Editing a nanobody against ribonuclease VapC

The target is ribonuclease VapC from Cytophagales: MKERLFCDTNALIRLLEGDALVSALLAEKRIYISAITEMEMQCKPNIKASERAIIRDLLSYCIIVDLTDAIKDRAIKVRLSTRLKLMDAIVGASAIEAGLPLVTADEKFSSLRGTDVIMLPQR

The starting nanobody, numbered sequentially along its chain: QVQLQESGGGLVQPGGSLRLSCIASGRTFGILSMGWFRQVPGKERTFVSGIAISNDREYYVNSVKGRFTISRDRAKNTVYLQMNSLKPEDTAVYYCAAFDGSKMKAYWGQGTQVTVSS

The predicted pose of the binder on its target:
């Protein structure tokens, strides 16, 4: 059975950049992402067709967690109790409601309570 | 679908050097990074060094920075790890790895023993 991890956008970007540490951490895992991350991965300006195809394949292996009422309620609480901006609060809330550790390179998530935060090393 | 073959391990004295090689064969499209990991018996594999395929960006664990250098030969589909100033703490089985990031898949070689003994 595969270990289950929740990832934010910058973790997946590092994976696509070929970061071998991130690759080893995420390989063979069951990866969950917010609908926010699903959208953010596809909003890169001037994306090449080949890059778009790689992103689409990656997203097809991810489990997308939709913005439910429970996640909205949690995100409001997270936003009010931290310095996270709303989009980051939604990602954090999604991980909390899924009961999964959050993998991120963004130090702002160190203040998140309610789930474990797996902080990727700075470059 | 990709197969990895390591070579270059051996027995050296502290302060010595070794060069590991990893030849990739088979289907390599989709591989975003390759690298080296090492394992001491009874412990998990740990990252040593890696290289991003698209731009050859190099990654190192702090304990090997300045001593180890990763490189690759695109024509030969080979990744190298030059290991200088070897220490007894570097004793391990070294594994080559290749990662298909778009499919969340890892491929591993069979490993090559590096032994640094006083």
């Amino acid at each position: 059975m595969k270990e289950r991890l929740f990832c934010d956008t910058n973790a997946l970007i590092r994976l696509l950049e070929g970061d071998a540490l991130v690759s080893a951490l995420l390989a063979e895992k069951r990866i969950y992402i917010s609908a926010i991350t699903e959208m953010e991965m596809q909003c890169k300006p001037n994306i090449k067709a080949s890059e778009r195809a790689i992103i689409r394949d990656l997203l097809s292996y991810c489990i997308i967690v939709d913005l439910t009422d429970a996640i909205k309620d949690r995100a409001i609480k997270v936003r009010l109790s931290t310095r996270l901006k709303l989009m980051d609060a939604i990602v954090g809330a999604s991980a909390i409601e899924a009961g999964l550790p959050l993998v991120t390179a963004d130090e702002k998530f160190s203040s998140l309570r309610g789930t474990d935060v797996i902080m990727l090393p700075q470059r | 679908q990709v197969q990895l073959q390591e070579s270059g391990g051996g027995l050296v004295q502290p302060g010595g050097s070794l060069r590991l090689s990893c030849i990739a064969s088979g289907r390599t499209f989709g591989i975003l990074s390759m690298g080296w990991f090492r394992q001491v018996p009874g412990k998990e594999r740990t990252f040593v060094s890696g290289i991003a395929i698209s731009n050859d960006r190099e990654y190192y664990v702090n304990s090997v920075k300045g001593r180890f250098t990763i490189s690759r030969d695109r024509a030969k589909n080979t990744v190298y790890l030059q290991m200088n100033s070897l220490k007894p703490e570097d004793t391990a089985v070294y594994y080559c790895a290749a990662f298909d990031g778009s499919k969340m898949k890892a491929y591993w070689g069979q490993g090559t023993q590096v032994t640094v003994s006083s």

All structures and binding outcomes here are predictions drawn from modeled interfaces, not measurements.

The first mutant is G30N+S33N, in the nanobody's CDR1 loop. Gly30 has no steady contact with the target, while Ser33 rests against target Gly18 and Ala20 and hydrogen-bonds to Ser23. The pair ranks better than the start and becomes the template, the design on which further edits are made. Asn33 keeps the serine's contacts and adds a hydrogen bond to the target's Gly18 backbone, whereas Asn30 finds no partner. The longer reach of the Asn33 amide is the likely benefit, though the edits are not tested separately.

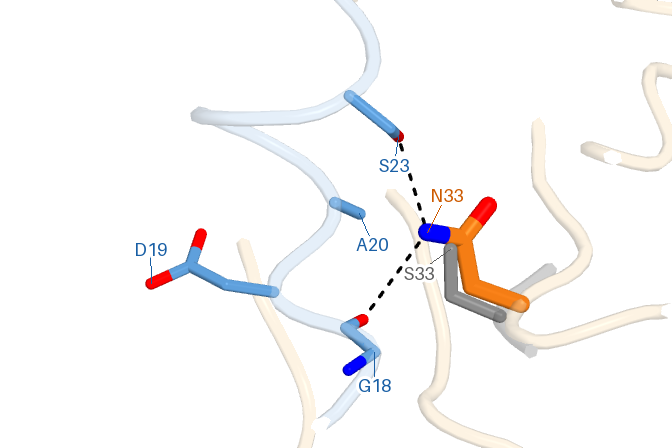
S33N, with the old side chain in gray, the new one in orange, and target Gly18, Asp19, Ala20 and Ser23 in blue. Here and below, any dashes link polar atoms that lie close in one sampled model; only those that persist from model to model count as bonds in the text.

L32M+A52V changes Leu32, which touches target Leu16, and CDR2's Ala52, which sits against target Gly18. Computed binding goes down sharply, and the template stays. Met32 has no lasting contact, Val52 meets target Glu17 and Gly18, and the binder's Phe47 and Tyr59 lose part of their hold on the helix carrying target Ala20. The bulkier valine may push the surfaces apart, but methionine could share the blame.

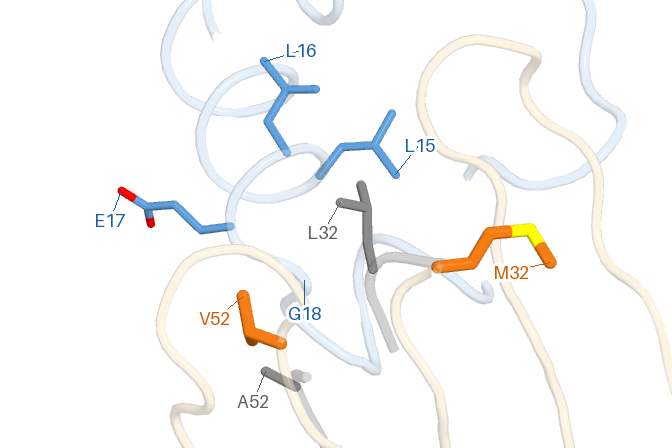
L32M+A52V beside target Leu15, Leu16, Glu17 and Gly18.

In CDR3, S102N+M104H replaces Ser102, which touches target Asp57, and Met104, which nestles among target Leu15, Leu26, Leu58 and Tyr61 while making a backbone-to-backbone hydrogen bond with Glu28. The calculation strongly disfavors this mutant. Asn102 gains hydrogen bonds to target Asp57 and the Ile54 backbone. His104 keeps the Glu28 bond and touches target Ile31 and Tyr61, but loses the leucines. A polar ring probably suits this greasy pocket poorly, and the new hydrogen bonds do not rescue the pair.

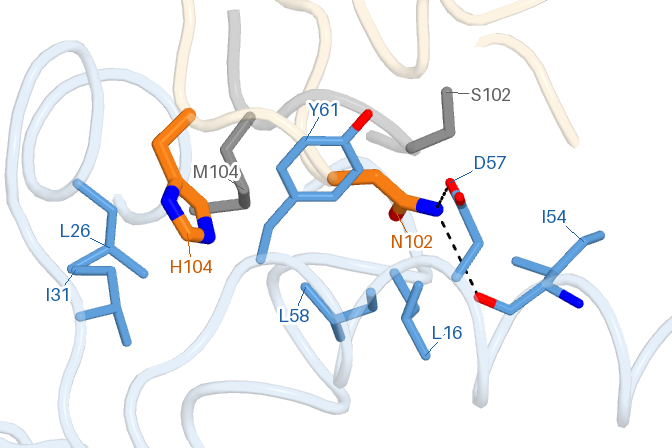
S102N+M104H with target residues including Leu26, Ile31, Ile54, Asp57, Leu58 and Tyr61.

R57W+S102N pairs the same edit beside target Asp57 with one at the binder's own Arg57, a CDR2 residue that lies against the like-charged target Arg123. The mutant ranks far worse and is dropped. Trp57 still touches target Arg123, and Asn102 still touches target Asp57, so the contacts do not explain the loss. Removing an apparent charge repulsion is no guarantee of improvement.

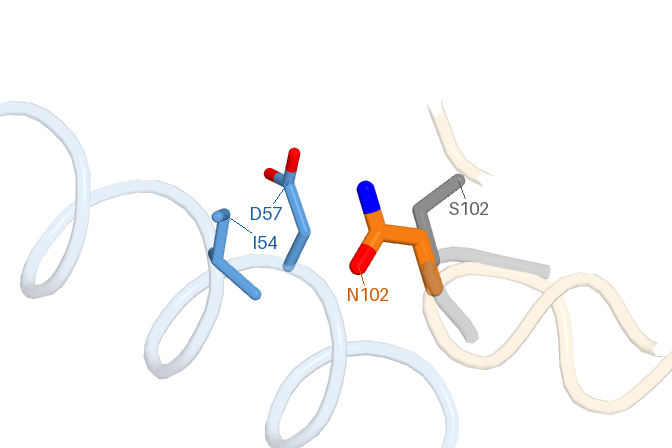
S102N next to target Ile54 and Asp57.

N33E+Y59R alters Asn33, with its hydrogen bonds to target Gly18 and Ser23, and CDR2's Tyr59, which covers target Asp19, Ala20 and Leu21. It is predicted to bind far worse, and neither edit is kept. The mutant cannot be placed reliably on the target, so its contacts are unknown. One plausible problem is that glutamate, unlike asparagine, cannot donate a side-chain hydrogen bond. Burying new charges may also be costly.

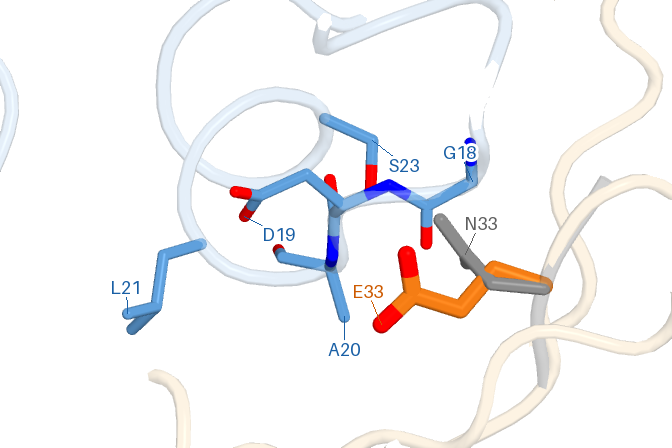
N33E laid onto the template's pose, near target Gly18, Asp19, Ala20, Leu21 and Ser23.

In R57L+F99I, the residues replaced are Arg57, beside target Arg123, and CDR3's Phe99, which lies over target Leu15, Ser23 and Ala27. These edits are expected to hurt badly and are set aside. Leu57 makes no steady contact, and Ile99 keeps Ser23 and Ala27 but no longer reaches Leu15. A branched, nonpolar side chain may fit poorly beside Ser23, although the effects of the two edits cannot be separated.

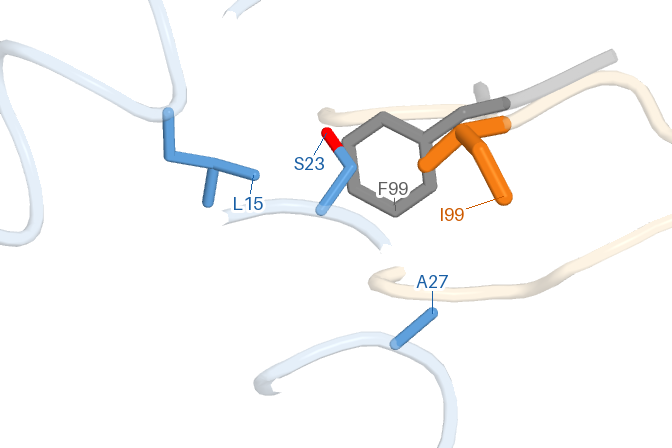
F99I with target Leu15, Ser23 and Ala27.

A52G removes just the methyl group that Ala52 presents to target Gly18. Computed binding falls steeply, so alanine stays. Gly52 only grazes Gly18. Elsewhere, binder Asn55 gains a hydrogen bond to the target's Glu17 backbone, and Ser102 loses target Asp57. The methyl probably fills a small gap over Gly18, which has no side chain, and glycine may also loosen the loop. Together with the valine mutant, this suggests a narrow size preference.

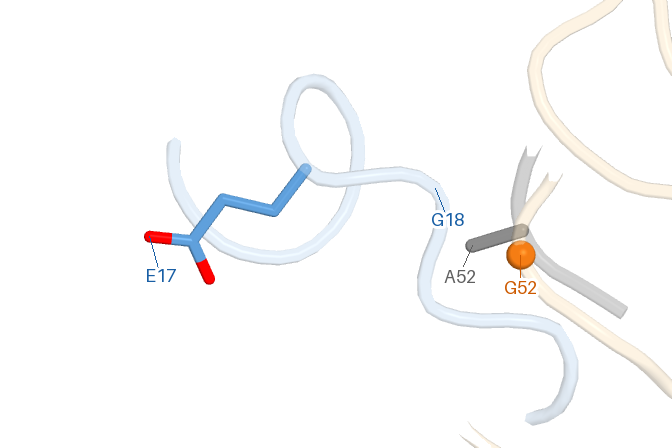
A52G opposite target Glu17 and Gly18.

M104I puts an isomer of leucine where Met104 meets target Leu15, Leu26, Leu58 and Tyr61. It ranks worse than the template and is not kept. Ile104 touches target Leu26, Ile31 and Leu58, but gives up Leu15, Tyr61 and the backbone bond to Glu28. Being hydrophobic is apparently not enough: methionine's long, flexible chain likely follows the pocket better than one that branches next to the backbone.

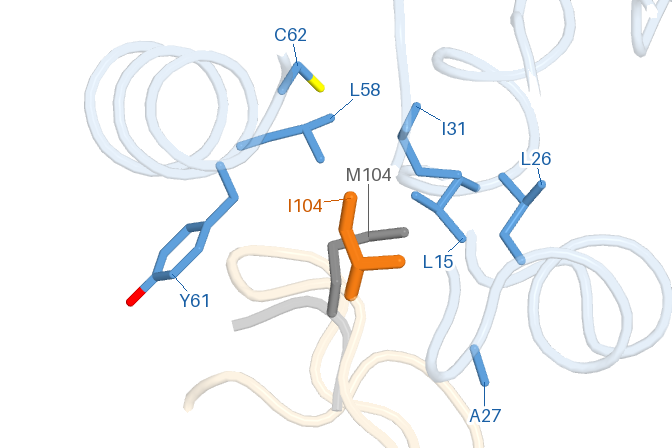
M104I amid target residues including Leu15, Leu26, Ile31, Leu58 and Tyr61.

L32V shortens the CDR1 leucine that touches target Leu16. Predicted binding is about the same, and the template is unchanged. Val32 contacts target Gly18 instead. CDR3 contacts shift too: Ser102 gains a backbone bond with target Leu58 and Lys103 meets target Tyr61, while Met104 loses target Leu26 and its bond to Glu28. The trades seem to cancel. Since the Leu16 contact can be spared here, Val52 becomes the likelier culprit in L32M+A52V.

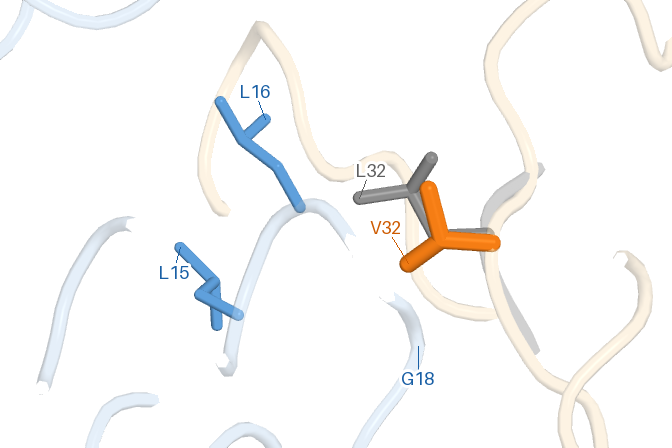
L32V near target Leu15, Leu16 and Gly18.

L32V+A106Y again replaces the leucine beside target Leu16, and also CDR3's Ala106, which only brushes target Glu28. The calculation favors this mutant, and both edits enter the template. Val32 again meets target Gly18. Tyr106 lies along target Ser23, Ala24 and Ala27, hydrogen-bonding to Ser23 and the Ala24 backbone, and neighboring Lys105 settles against target Glu28. Because L32V alone is neutral, the gain points to tyrosine. The small side chains on this helix face probably leave room for a broad ring with a polar tip.

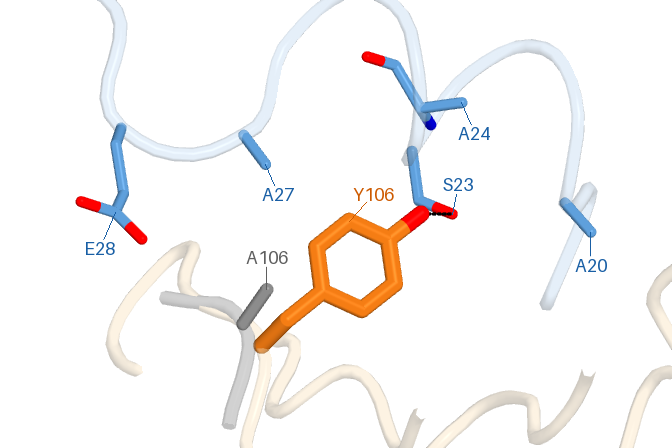
A106Y with target Ala20, Ser23, Ala24, Ala27 and Glu28.

K105R exchanges the lysine resting against target Glu28 for another positive residue. The ranking hardly moves, so lysine remains. Arg105 makes only glancing contact with Glu28 and forms no salt bridge, which may be why it offers nothing extra.

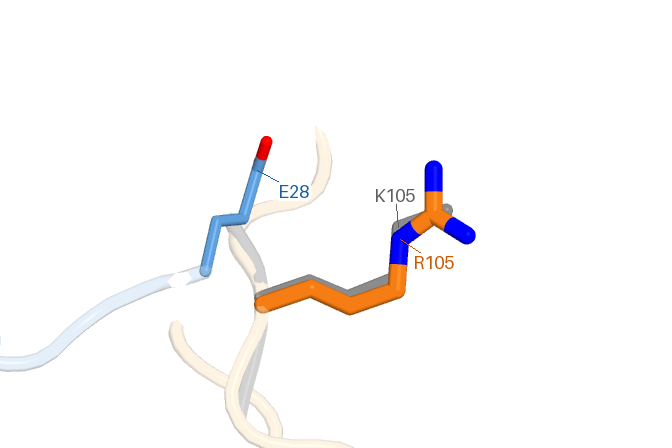
K105R beside target Glu28.

G50W+M104L changes CDR2's Gly50, which scarcely reaches target Ala20, and Met104 in its leucine-lined pocket. The result is predicted to bind much worse and is discarded. Trp50 contacts Ala20, but binder Asn33 loses that residue, and framework Phe47 loses target Leu21 and Ala24. Leu104 touches target Leu15, Leu26 and Ile31 and keeps the Glu28 bond, yet misses Leu58 and Tyr61. New CDR1 contacts with target Ala53, Ile54 and Asp57 suggest that the nanobody has tilted. Crowding by tryptophan, a poorer pocket fit, or both could be responsible.

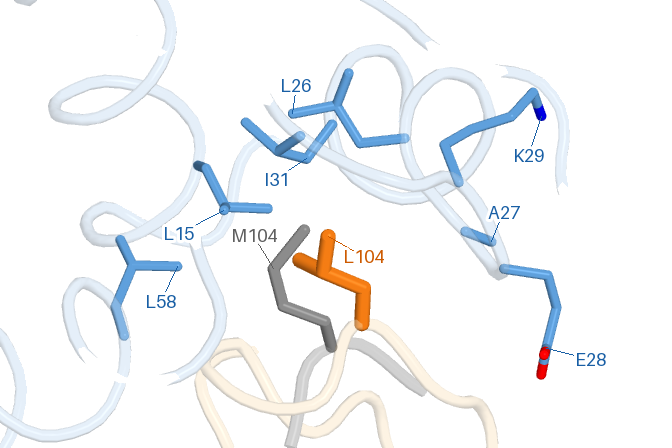
M104L among target residues including Leu15, Leu26, Glu28, Ile31 and Leu58.

R57P+K103S removes two positive charges: Arg57, against target Arg123, and CDR3's Lys103, at the fringe of target Tyr61. Computed binding holds about level, and the edits are not adopted. Pro57 has no steady partner, and Ser103 is as marginal as the lysine was. Neither original side chain appears essential, which hints that F99I was the larger problem in R57L+F99I.

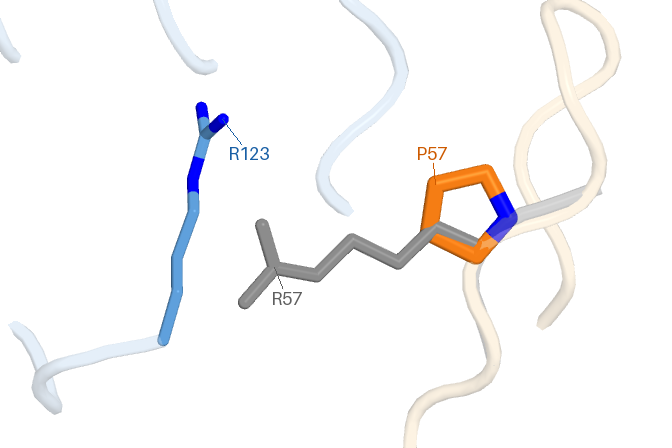
R57P near target Arg123.

Y59Q+F99S replaces two aromatic residues: Tyr59, over target Asp19, Ala20 and Leu21, and Phe99, over target Leu15, Ser23 and Ala27. The calculation neither favors nor disfavors the pair, and the template stands. Gln59 still touches Ala20 and Leu21 and hydrogen-bonds to Asp19 and the Ala20 backbone. Ser99 bonds to Ser23 as binder Tyr106 loses its own bond there, and binder Arg57 gains a salt bridge with Asp19. New polar contacts seem to offset the lost ring surface.

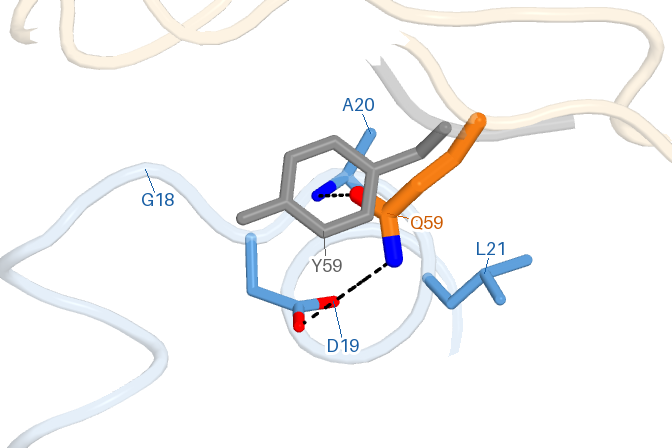
Y59Q with target Gly18, Asp19, Ala20 and Leu21.

G101V adds a side chain in CDR3, where Gly101 just skims target Leu16 and Leu58. Computed binding goes up, and the edit joins the template. Val101 sits against target Leu15 and Leu16, with the other contacts unchanged. It likely helps by covering available hydrophobic surface without disturbing its neighbors.

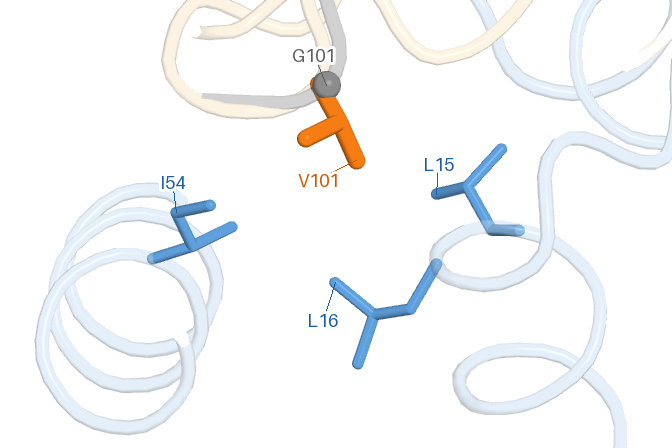
G101V beside target Leu15, Leu16 and Ile54.

The best design overall is G30N+L32V+S33N+G101V+A106Y, which has a confidently modeled interface and is predicted to bind far better than the start: QVQLQESGGGLVQPGGSLRLSCIASGRTFNIVNMGWFRQVPGKERTFVSGIAISNDREYYVNSVKGRFTISRDRAKNTVYLQMNSLKPEDTAVYYCAAFDVSKMKYYWGQGTQVTVSS

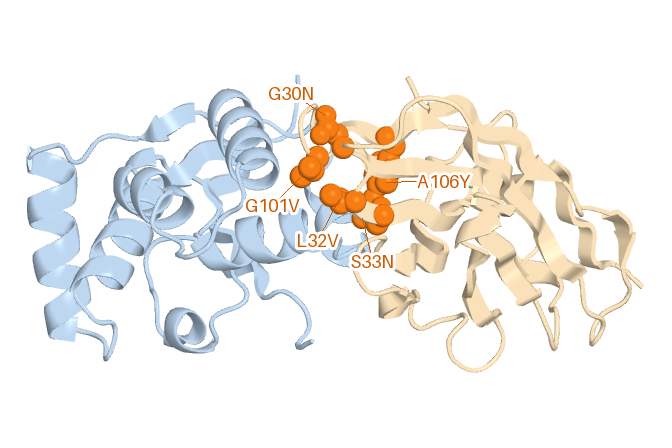
The final complex, with the target in pale blue, the binder in pale orange, and side chains that differ from the start as orange spheres.

Against this target, the predictions favor a binder that covers the stretch from target Leu15 to Glu28 and fills the adjoining pocket. On the binder, they favor flexible methionine at 104 for that pocket, a compact hydrophobic valine at 101 for target Leu15 and Leu16, and tyrosine at 106 to lie along the helix and hydrogen-bond to it. Around target Gly18 to Ala24, they favor a neutral amide at binder position 33 and alanine at 52, supported by framework Phe47. Binder positions 59 and 99 accept either their aromatic rings or the hydrogen-bonding pair of glutamine and serine, and positions 32, 103 and 105 show some latitude.

The predictions argue against glycine at 52 and isoleucine at 104. With less certainty, because the edits come in pairs, they also argue against extra bulk at 50 or 52, histidine or leucine at 104, isoleucine at 99, asparagine at 102, large hydrophobic residues at 57, and new charges at 33 and 59.